The target, a UPF0033 domain-containing protein: MSTEYTVTETLDVKGESCPMPVVKTKGTIDDLSEGDVLEVLATDSGSMSDLTGWAETTPGVELLDQEEDGDVFKHYVRKTE

The starting design, a 75-residue minibinder: SPRSPAAIIAGITAAFAEVYEGDRPELREALIDVSASRLARHPEIREHVFDAVEREFGDRNPDAVEEFKREVRAR

Co-folded model of the target and the binder:
Amino acid sequence: MSTEYTVTETLDVKGESCPMPVVKTKGTIDDLSEGDVLEVLATDSGSMSDLTGWAETTPGVELLDQEEDGDVFKHYVRKTE
Amino acid sequence: SPRSPAAIIAGITAAFAEVYEGDRPELREALIDVSASRLARHPEIREHVFDAVEREFGDRNPDAVEEFKREVRAR
Repeated sequence: MSTEYTVTETLDVKGESCPMPVVKTKGTIDDLSEGDVLEVLATDSGSMSDLTGWAETTPGVELLDQEEDGDVFKHYVRKTE
Repeated sequence: SPRSPAAIIAGITAAFAEVYEGDRPELREALIDVSASRLARHPEIREHVFDAVEREFGDRNPDAVEEFKREVRAR
């Protein structure tokens, strides 16, 4: 519930369908620095399971939290390497 | 929660277009990995995805279509 971190950058992928939210999350994370936190805004409910699965199998990233705010799914991903 | 086969097919097809026709080669590996992972959970849909991608892009980008199919199958 309460997770303490500072968002470094927001990636807006609202209106995009799976798998593009995950694809663009990876592209954005690659350009960030270790410790940075990316906020990802999506409207496809499939982004919940896609980002969870992706983070579980991808070295150098950590899924910190996922929130649902109305029709928007918010994902918080930290670059760990 | 399950998504419809049509939604999965349409989503991967659209992502293929953005990555390969939108000139985003830096996203190719992620597209292949994510597509392969998703289609592994839905093996009955994979050939329909390949058919859709072939139908829409096979004439104008046959090398990309063949690469995508080969790389997804290899994962």

The site centred on a hydrophobic patch of the target, where C18 and P19 in a loop led into M20, V22 and V23 in a helix. Around it lay E16, K24, K26 and G27, and a more polar stretch from D44 to T58.

At the start, binder helix 1 set A15 against target P19 and M20, while its E18 lay on M20 and paired with K24. From binder helix 2, L27, A30, L31 and V34 together covered target P19, V22, V23 and K26, and R38 formed a salt bridge with target D50. R3, in the binder's N-terminal loop, rested on target C18 and G46.

All structures and binding outcomes here were computed, and none was measured. Each design was compared with its parent, the best design up to that point.

## Design 1: V19R

When V19R was applied to the binder, predicted binding fell sharply. The valine, in helix 1, had only grazed target M20 and V23, and with arginine there was no reliable pose. A long, charged side chain was probably hard to accommodate beside those hydrophobic residues. The starting design remained the parent.

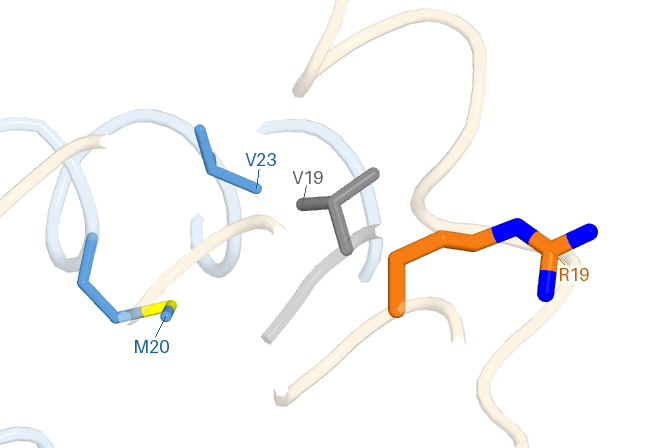
V19R beside target M20 and V23, with the old side chain gray, the new one orange and target residues blue, as in all close-ups. The close-ups each come from a single predicted structure, whose polar contacts are dashed; a bond that most other predictions lack is treated as absent in the text.

## Design 2: S35F

Making S35F lowered modelled binding to the target. Neither serine nor phenylalanine held a steady target contact from this helix 2 position, so the contacts did not explain the loss. The mutation was dropped.

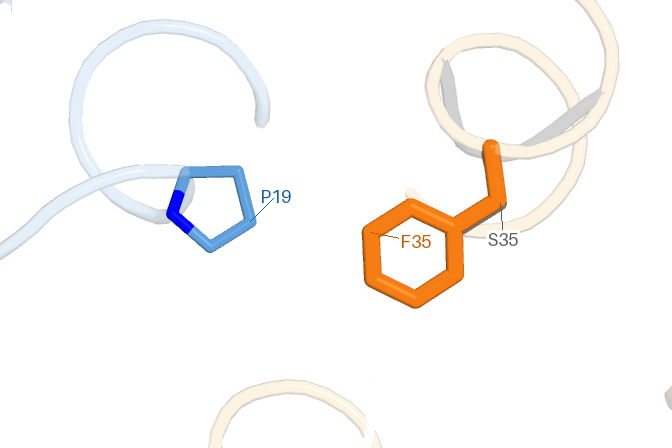
S35F near target P19, with the old binder superimposed on the new pose.

## Design 3: A30P

Given A30P, the binder was predicted to bind better. Alanine in helix 2 had rested against target V23 and K26. Proline kept those contacts and added G27, while binder V34 gained packing against target K26. Proline often strains a helix, but here its compact ring may have filled the space over a glycine, which has no side chain. This design became the parent.

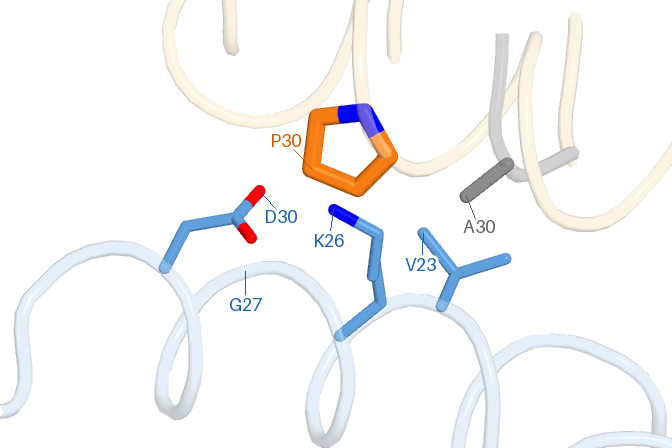
A30P with target V23, K26, G27 and D30.

## Design 4: H42R

With H42R applied, predicted binding stayed about level. This binder loop position had no lasting contact with the target before or after. Elsewhere, binder R38 picked up target P19, while binder R3 lost target G46 and binder V34 lost target K26. The mutation was not kept.

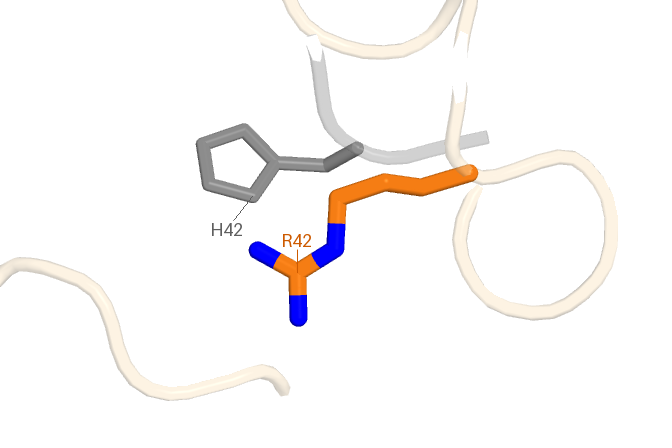
H42R, with no target residue close enough to draw.

## Design 5: G11V

Making G11V sent computed binding far down. The glycine in helix 1 had just brushed target C18 and P19, and valine packed against them. However, binder R3 lost its salt bridge to target D44 and its contact with G46, and binder V34 came off target K26. The added bulk may have propped the helix away from the target loop. Glycine stayed.

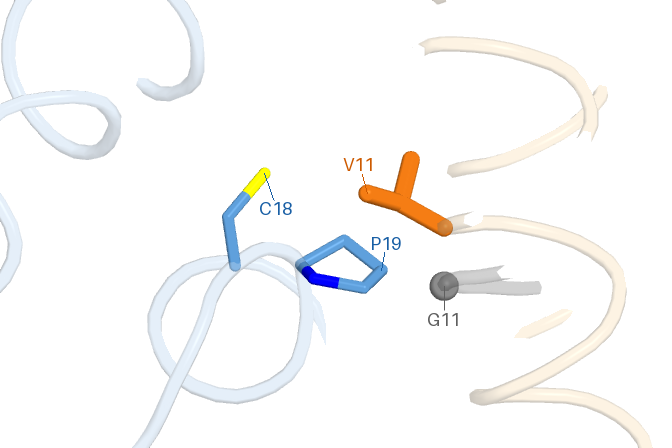
G11V with target C18 and P19.

## Design 6: L27A

Given L27A, the binder was expected to bind far worse. Leucine had reached from helix 2 to target V23 and K24, and the alanine variant could not be placed with confidence. A methyl group was presumably too short to cover the valine and the aliphatic part of the lysine. Leucine was retained.

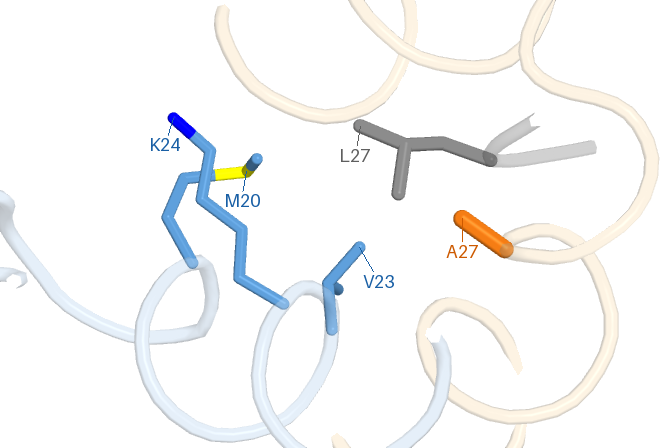
L27A with target M20, V23 and K24.

## Design 7: R3D

When R3D was applied, predicted binding went down. From the binder's N-terminal loop, arginine had lain against target C18, G46 and D50 and formed salt bridges with D44 and D50. Aspartate held no steady contact, although binder P2 settled onto target G46. Losing this foothold probably caused the drop, and an acid would be a poor neighbour for the target's aspartates. The parent stood.

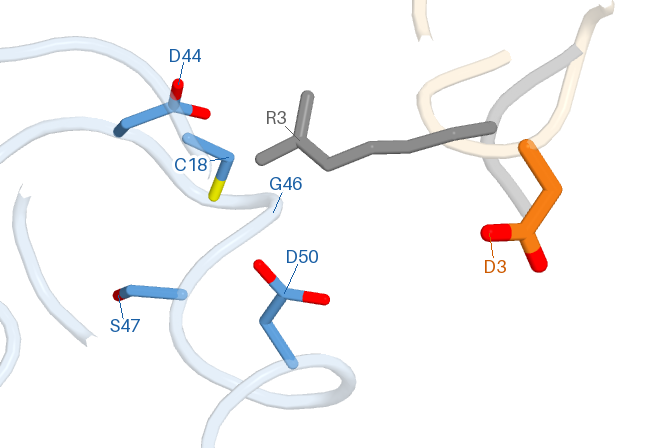
R3D with target C18, D44, G46, S47 and D50.

## Design 8: A15I

Making A15I greatly weakened modelled binding. Alanine in helix 1 had sat directly against target P19 and M20, and isoleucine left no trustworthy pose to inspect. The surface was hydrophobic, but it apparently lacked room for a larger, branched side chain. The mutation was discarded.

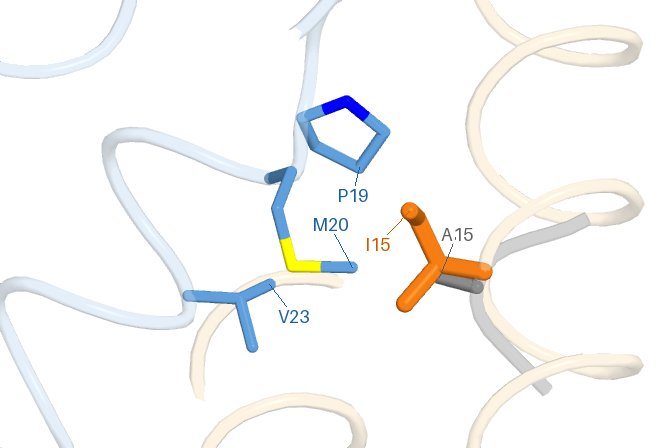
A15I with target P19, M20 and V23.

## Design 9: P30R

Given P30R, the binder was predicted to bind much more weakly. Proline had fitted against target V23, K26 and G27, whereas the arginine variant had no convincing placement. This close approach of helix 2 seemed to suit compact residues, and a positive charge beside target K26 may have added to the cost. Proline stayed.

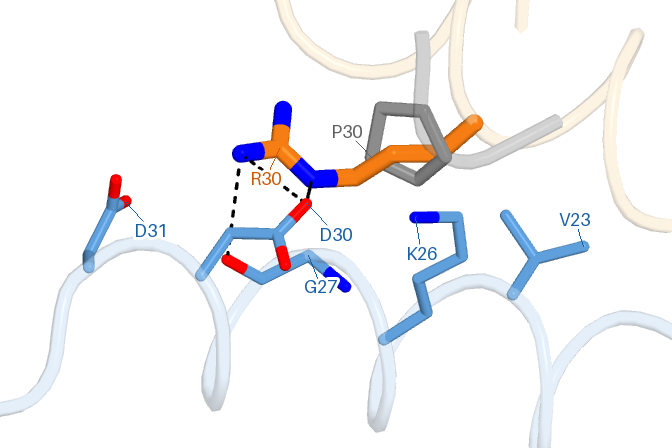
P30R with target V23, K26, G27, D30 and D31.

## Design 10: A15G

With A15G applied, predicted binding declined. Alanine's packing on target P19 and M20 shrank to a glancing contact with M20. Glycine removed the methyl group and may also have loosened helix 1. Taken with the isoleucine result, this suggested a space about the size of alanine, which was kept.

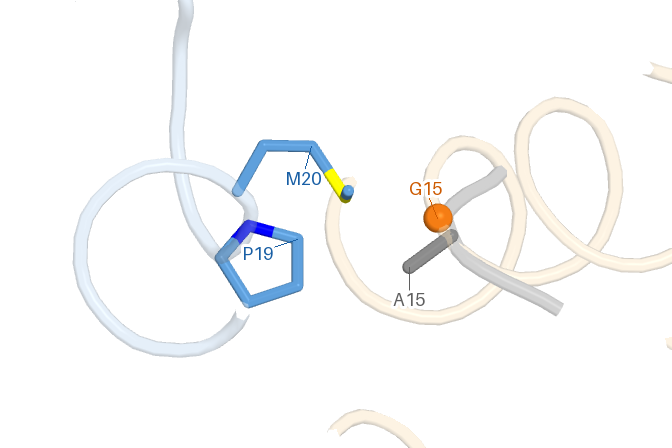
A15G with target P19 and M20.

## Design 11: R3P

Making R3P reduced computed binding. Arginine's contacts with target C18, D44, G46 and D50 disappeared, and proline established none of its own. As with aspartate, the likely cost was leaving this binder loop position detached, here without any charge repulsion. The parent was unchanged.

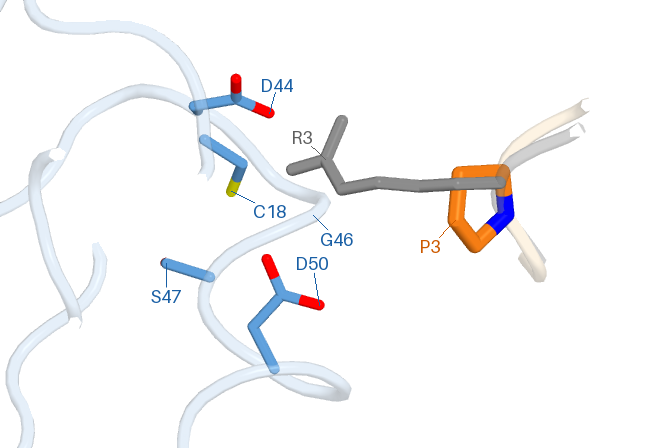
R3P with target C18, D44, G46, S47 and D50.

## Design 12: R38M

Given R38M, the binder was expected to bind better. The salt bridge from helix 2 to target D50 was lost, and methionine only skimmed target C18 and P19. Meanwhile, binder S1 gained a backbone hydrogen bond to target S49. A neutral side chain may have suited the edge of the hydrophobic patch, particularly as binder R3 already paired with target D50. This design, carrying A30P+R38M, became the parent.

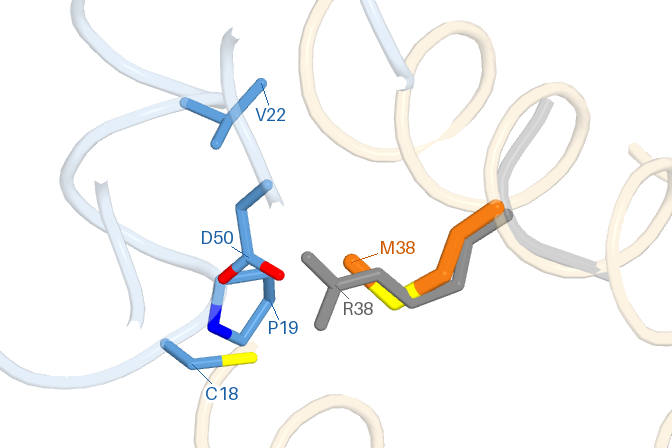
R38M with target C18, P19, V22 and D50.

## Design 13: L27V

When L27V was applied, predicted binding dropped. Where leucine had packed against target V23 and K24, valine scarcely reached V23. Together with the alanine result, this implied that the helix 2 position needed leucine's length as well as its hydrophobicity. Leucine stayed.

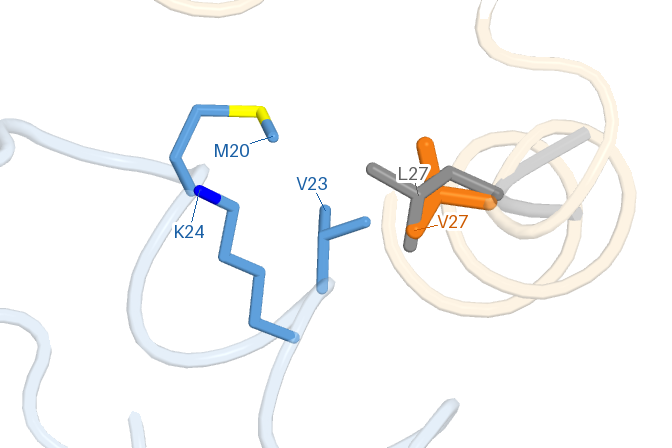
L27V with target M20, V23 and K24.

## Design 14: S1L

Making S1L weakened modelled binding. The binder's first residue lost its backbone hydrogen bond to target S49, and leucine made only faint contact with target S45. Binder I12 gained packing on target P19, evidently without compensating. Since the lost bond involved backbone, leucine may have acted by shifting the terminus. Serine was retained.

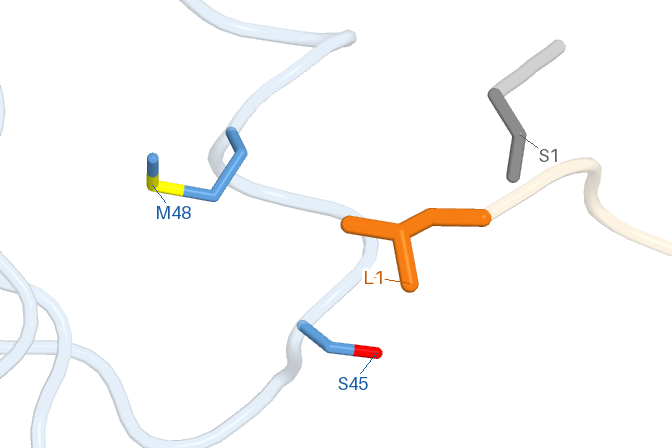
S1L with target S45 and M48.

## Design 15: R3N

Given R3N, the binder was predicted to bind about as well as its parent. Asparagine exchanged arginine's packing and its salt bridges to target D44 and D50 for a hydrogen bond to S49. Binder P2 gained target G46, while binder S1 lost its bond to target S49. The salt bridges thus seemed replaceable when other contacts held the loop. The mutation was not carried forward.

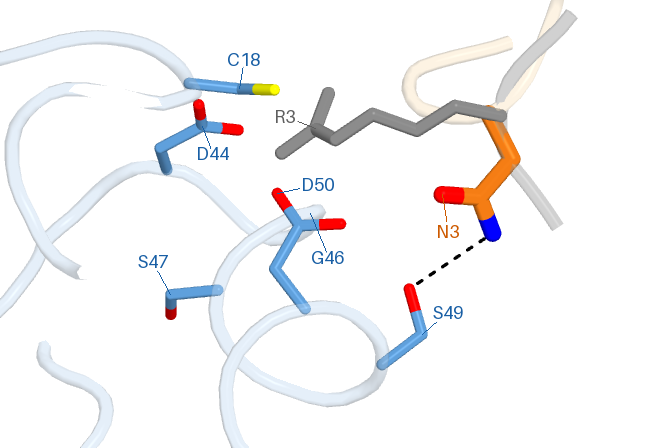
R3N with target C18, D44, G46, S47, S49 and D50.

## Design 16: G11I

With G11I applied, computed binding fell steeply. Isoleucine packed against target C18 and P19, which glycine had hardly touched, but binder S1 lost its bond to target S49, and binder R3 lost target D44 and G46. As with valine, local packing seemed to come at the expense of the neighbouring fit. Glycine was kept.

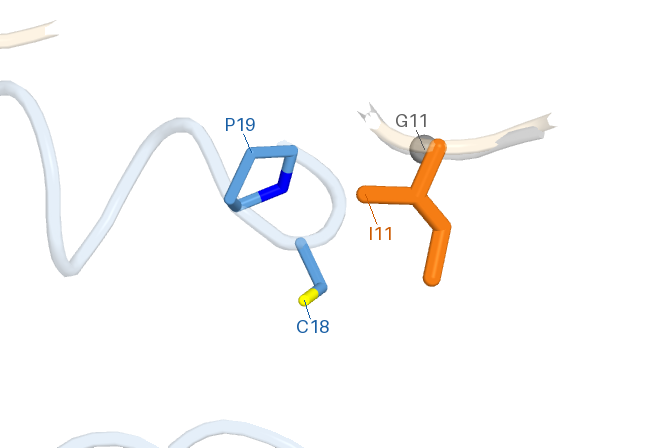
G11I with target C18 and P19.

## Design 17: G11Y

Making G11Y caused a large drop in predicted binding. Tyrosine replaced glycine's light touch on target C18 and P19 with packing on C18, and the bond from binder S1 to target S49 was lost. Tyrosine lacks the beta branching of valine and isoleucine, so bulk itself was the likelier shared problem. The parent stood.

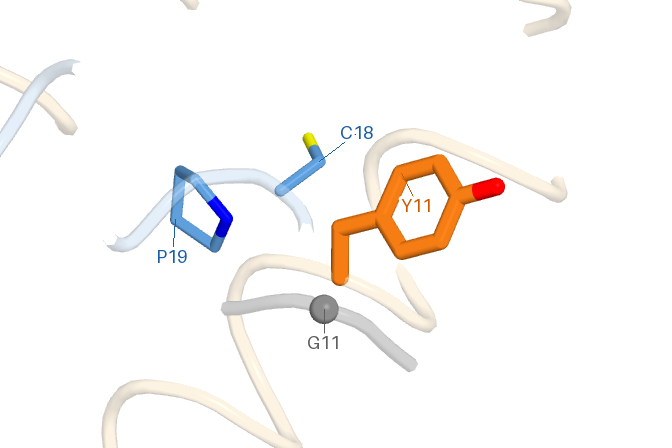
G11Y with target C18 and P19.

## Design 18: R3Q

Given R3Q, the binder was expected to bind much as before. Glutamine kept the packing on target C18 but gave up arginine's contacts with D44, G46 and D50. Like asparagine, it suggested that a neutral residue could serve if it still engaged the target. Arginine stayed.

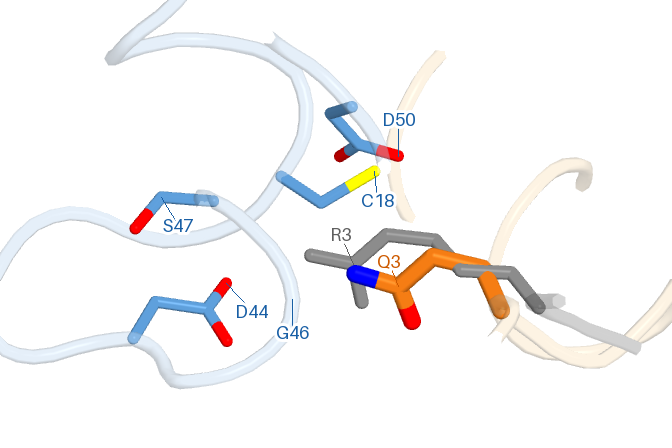
R3Q with target C18, D44, G46, S47 and D50.

## Design 19: E54D

When E54D was applied, predicted binding stayed essentially flat. The mutation shortened a side chain in binder helix 3 while preserving its charge, and neither version made steady contact with the target. It was not adopted.

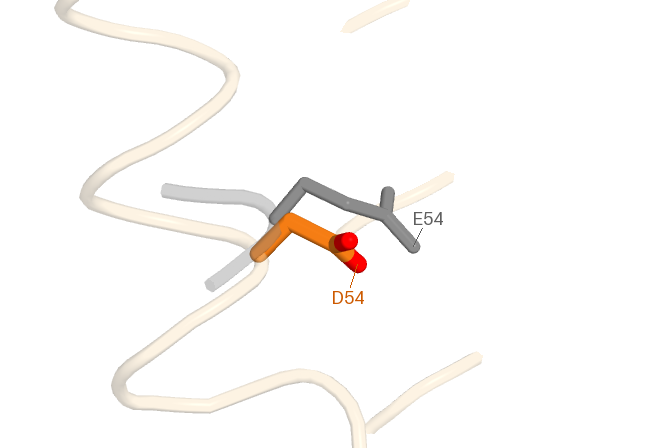
E54D, with no target residue near enough to show.

## The final design

The best design overall was design 12, A30P+R38M, which had a confidently modelled interface and was predicted to bind far better than the start.

Its sequence: SPRSPAAIIAGITAAFAEVYEGDRPELREPLIDVSASMLARHPEIREHVFDAVEREFGDRNPDAVEEFKREVRAR

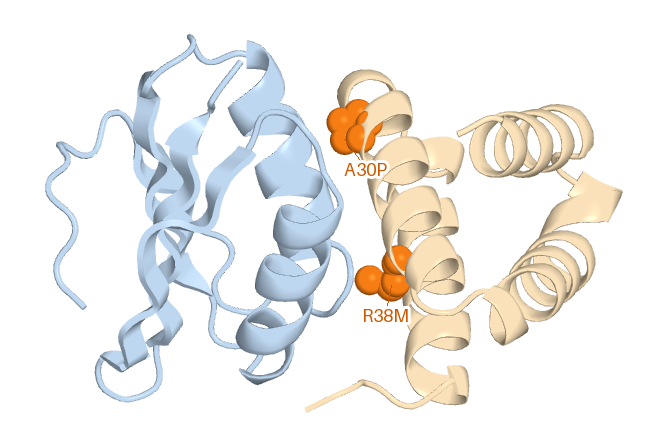
The whole final complex, with the target pale blue, the binder pale orange and side chains that differ from the start as orange spheres.

## What this target wants from a binder

The predictions favored a close fit over the target's hydrophobic patch, with side-chain size matched to each position. On binder helix 1, that meant glycine at 11 opposite target C18 and P19, and alanine at 15 against P19 and M20. On helix 2, they favored leucine at 27, reaching target V23 and K24, a compact proline at 30 over V23, K26 and G27, and methionine over arginine at 38.

Binder L31 and V34 completed the packing around target V23. At the rim, binder D33 paired with target K26, binder S37 hydrogen-bonded to target T57, and binder R41 lay on target G53 and T57. These positions were never mutated, so their preferences remained untested.

The predictions also favored an N-terminal loop that stayed in touch with the target, with serine at 1 and arginine, asparagine or glutamine at 3. Aspartate and proline at 3 fared worse, although they were tried before R38M and the amides after it.

The changes most to avoid, by predicted binding, were added bulk at binder positions 11 and 15, arginine at 19 or 30, and cutting leucine 27 back to alanine. Smaller losses came from leucine at 1, glycine at 15, valine at 27 and phenylalanine at 35. Overall, shape at the hydrophobic patch appeared to matter more than keeping the salt bridges to the target's aspartates.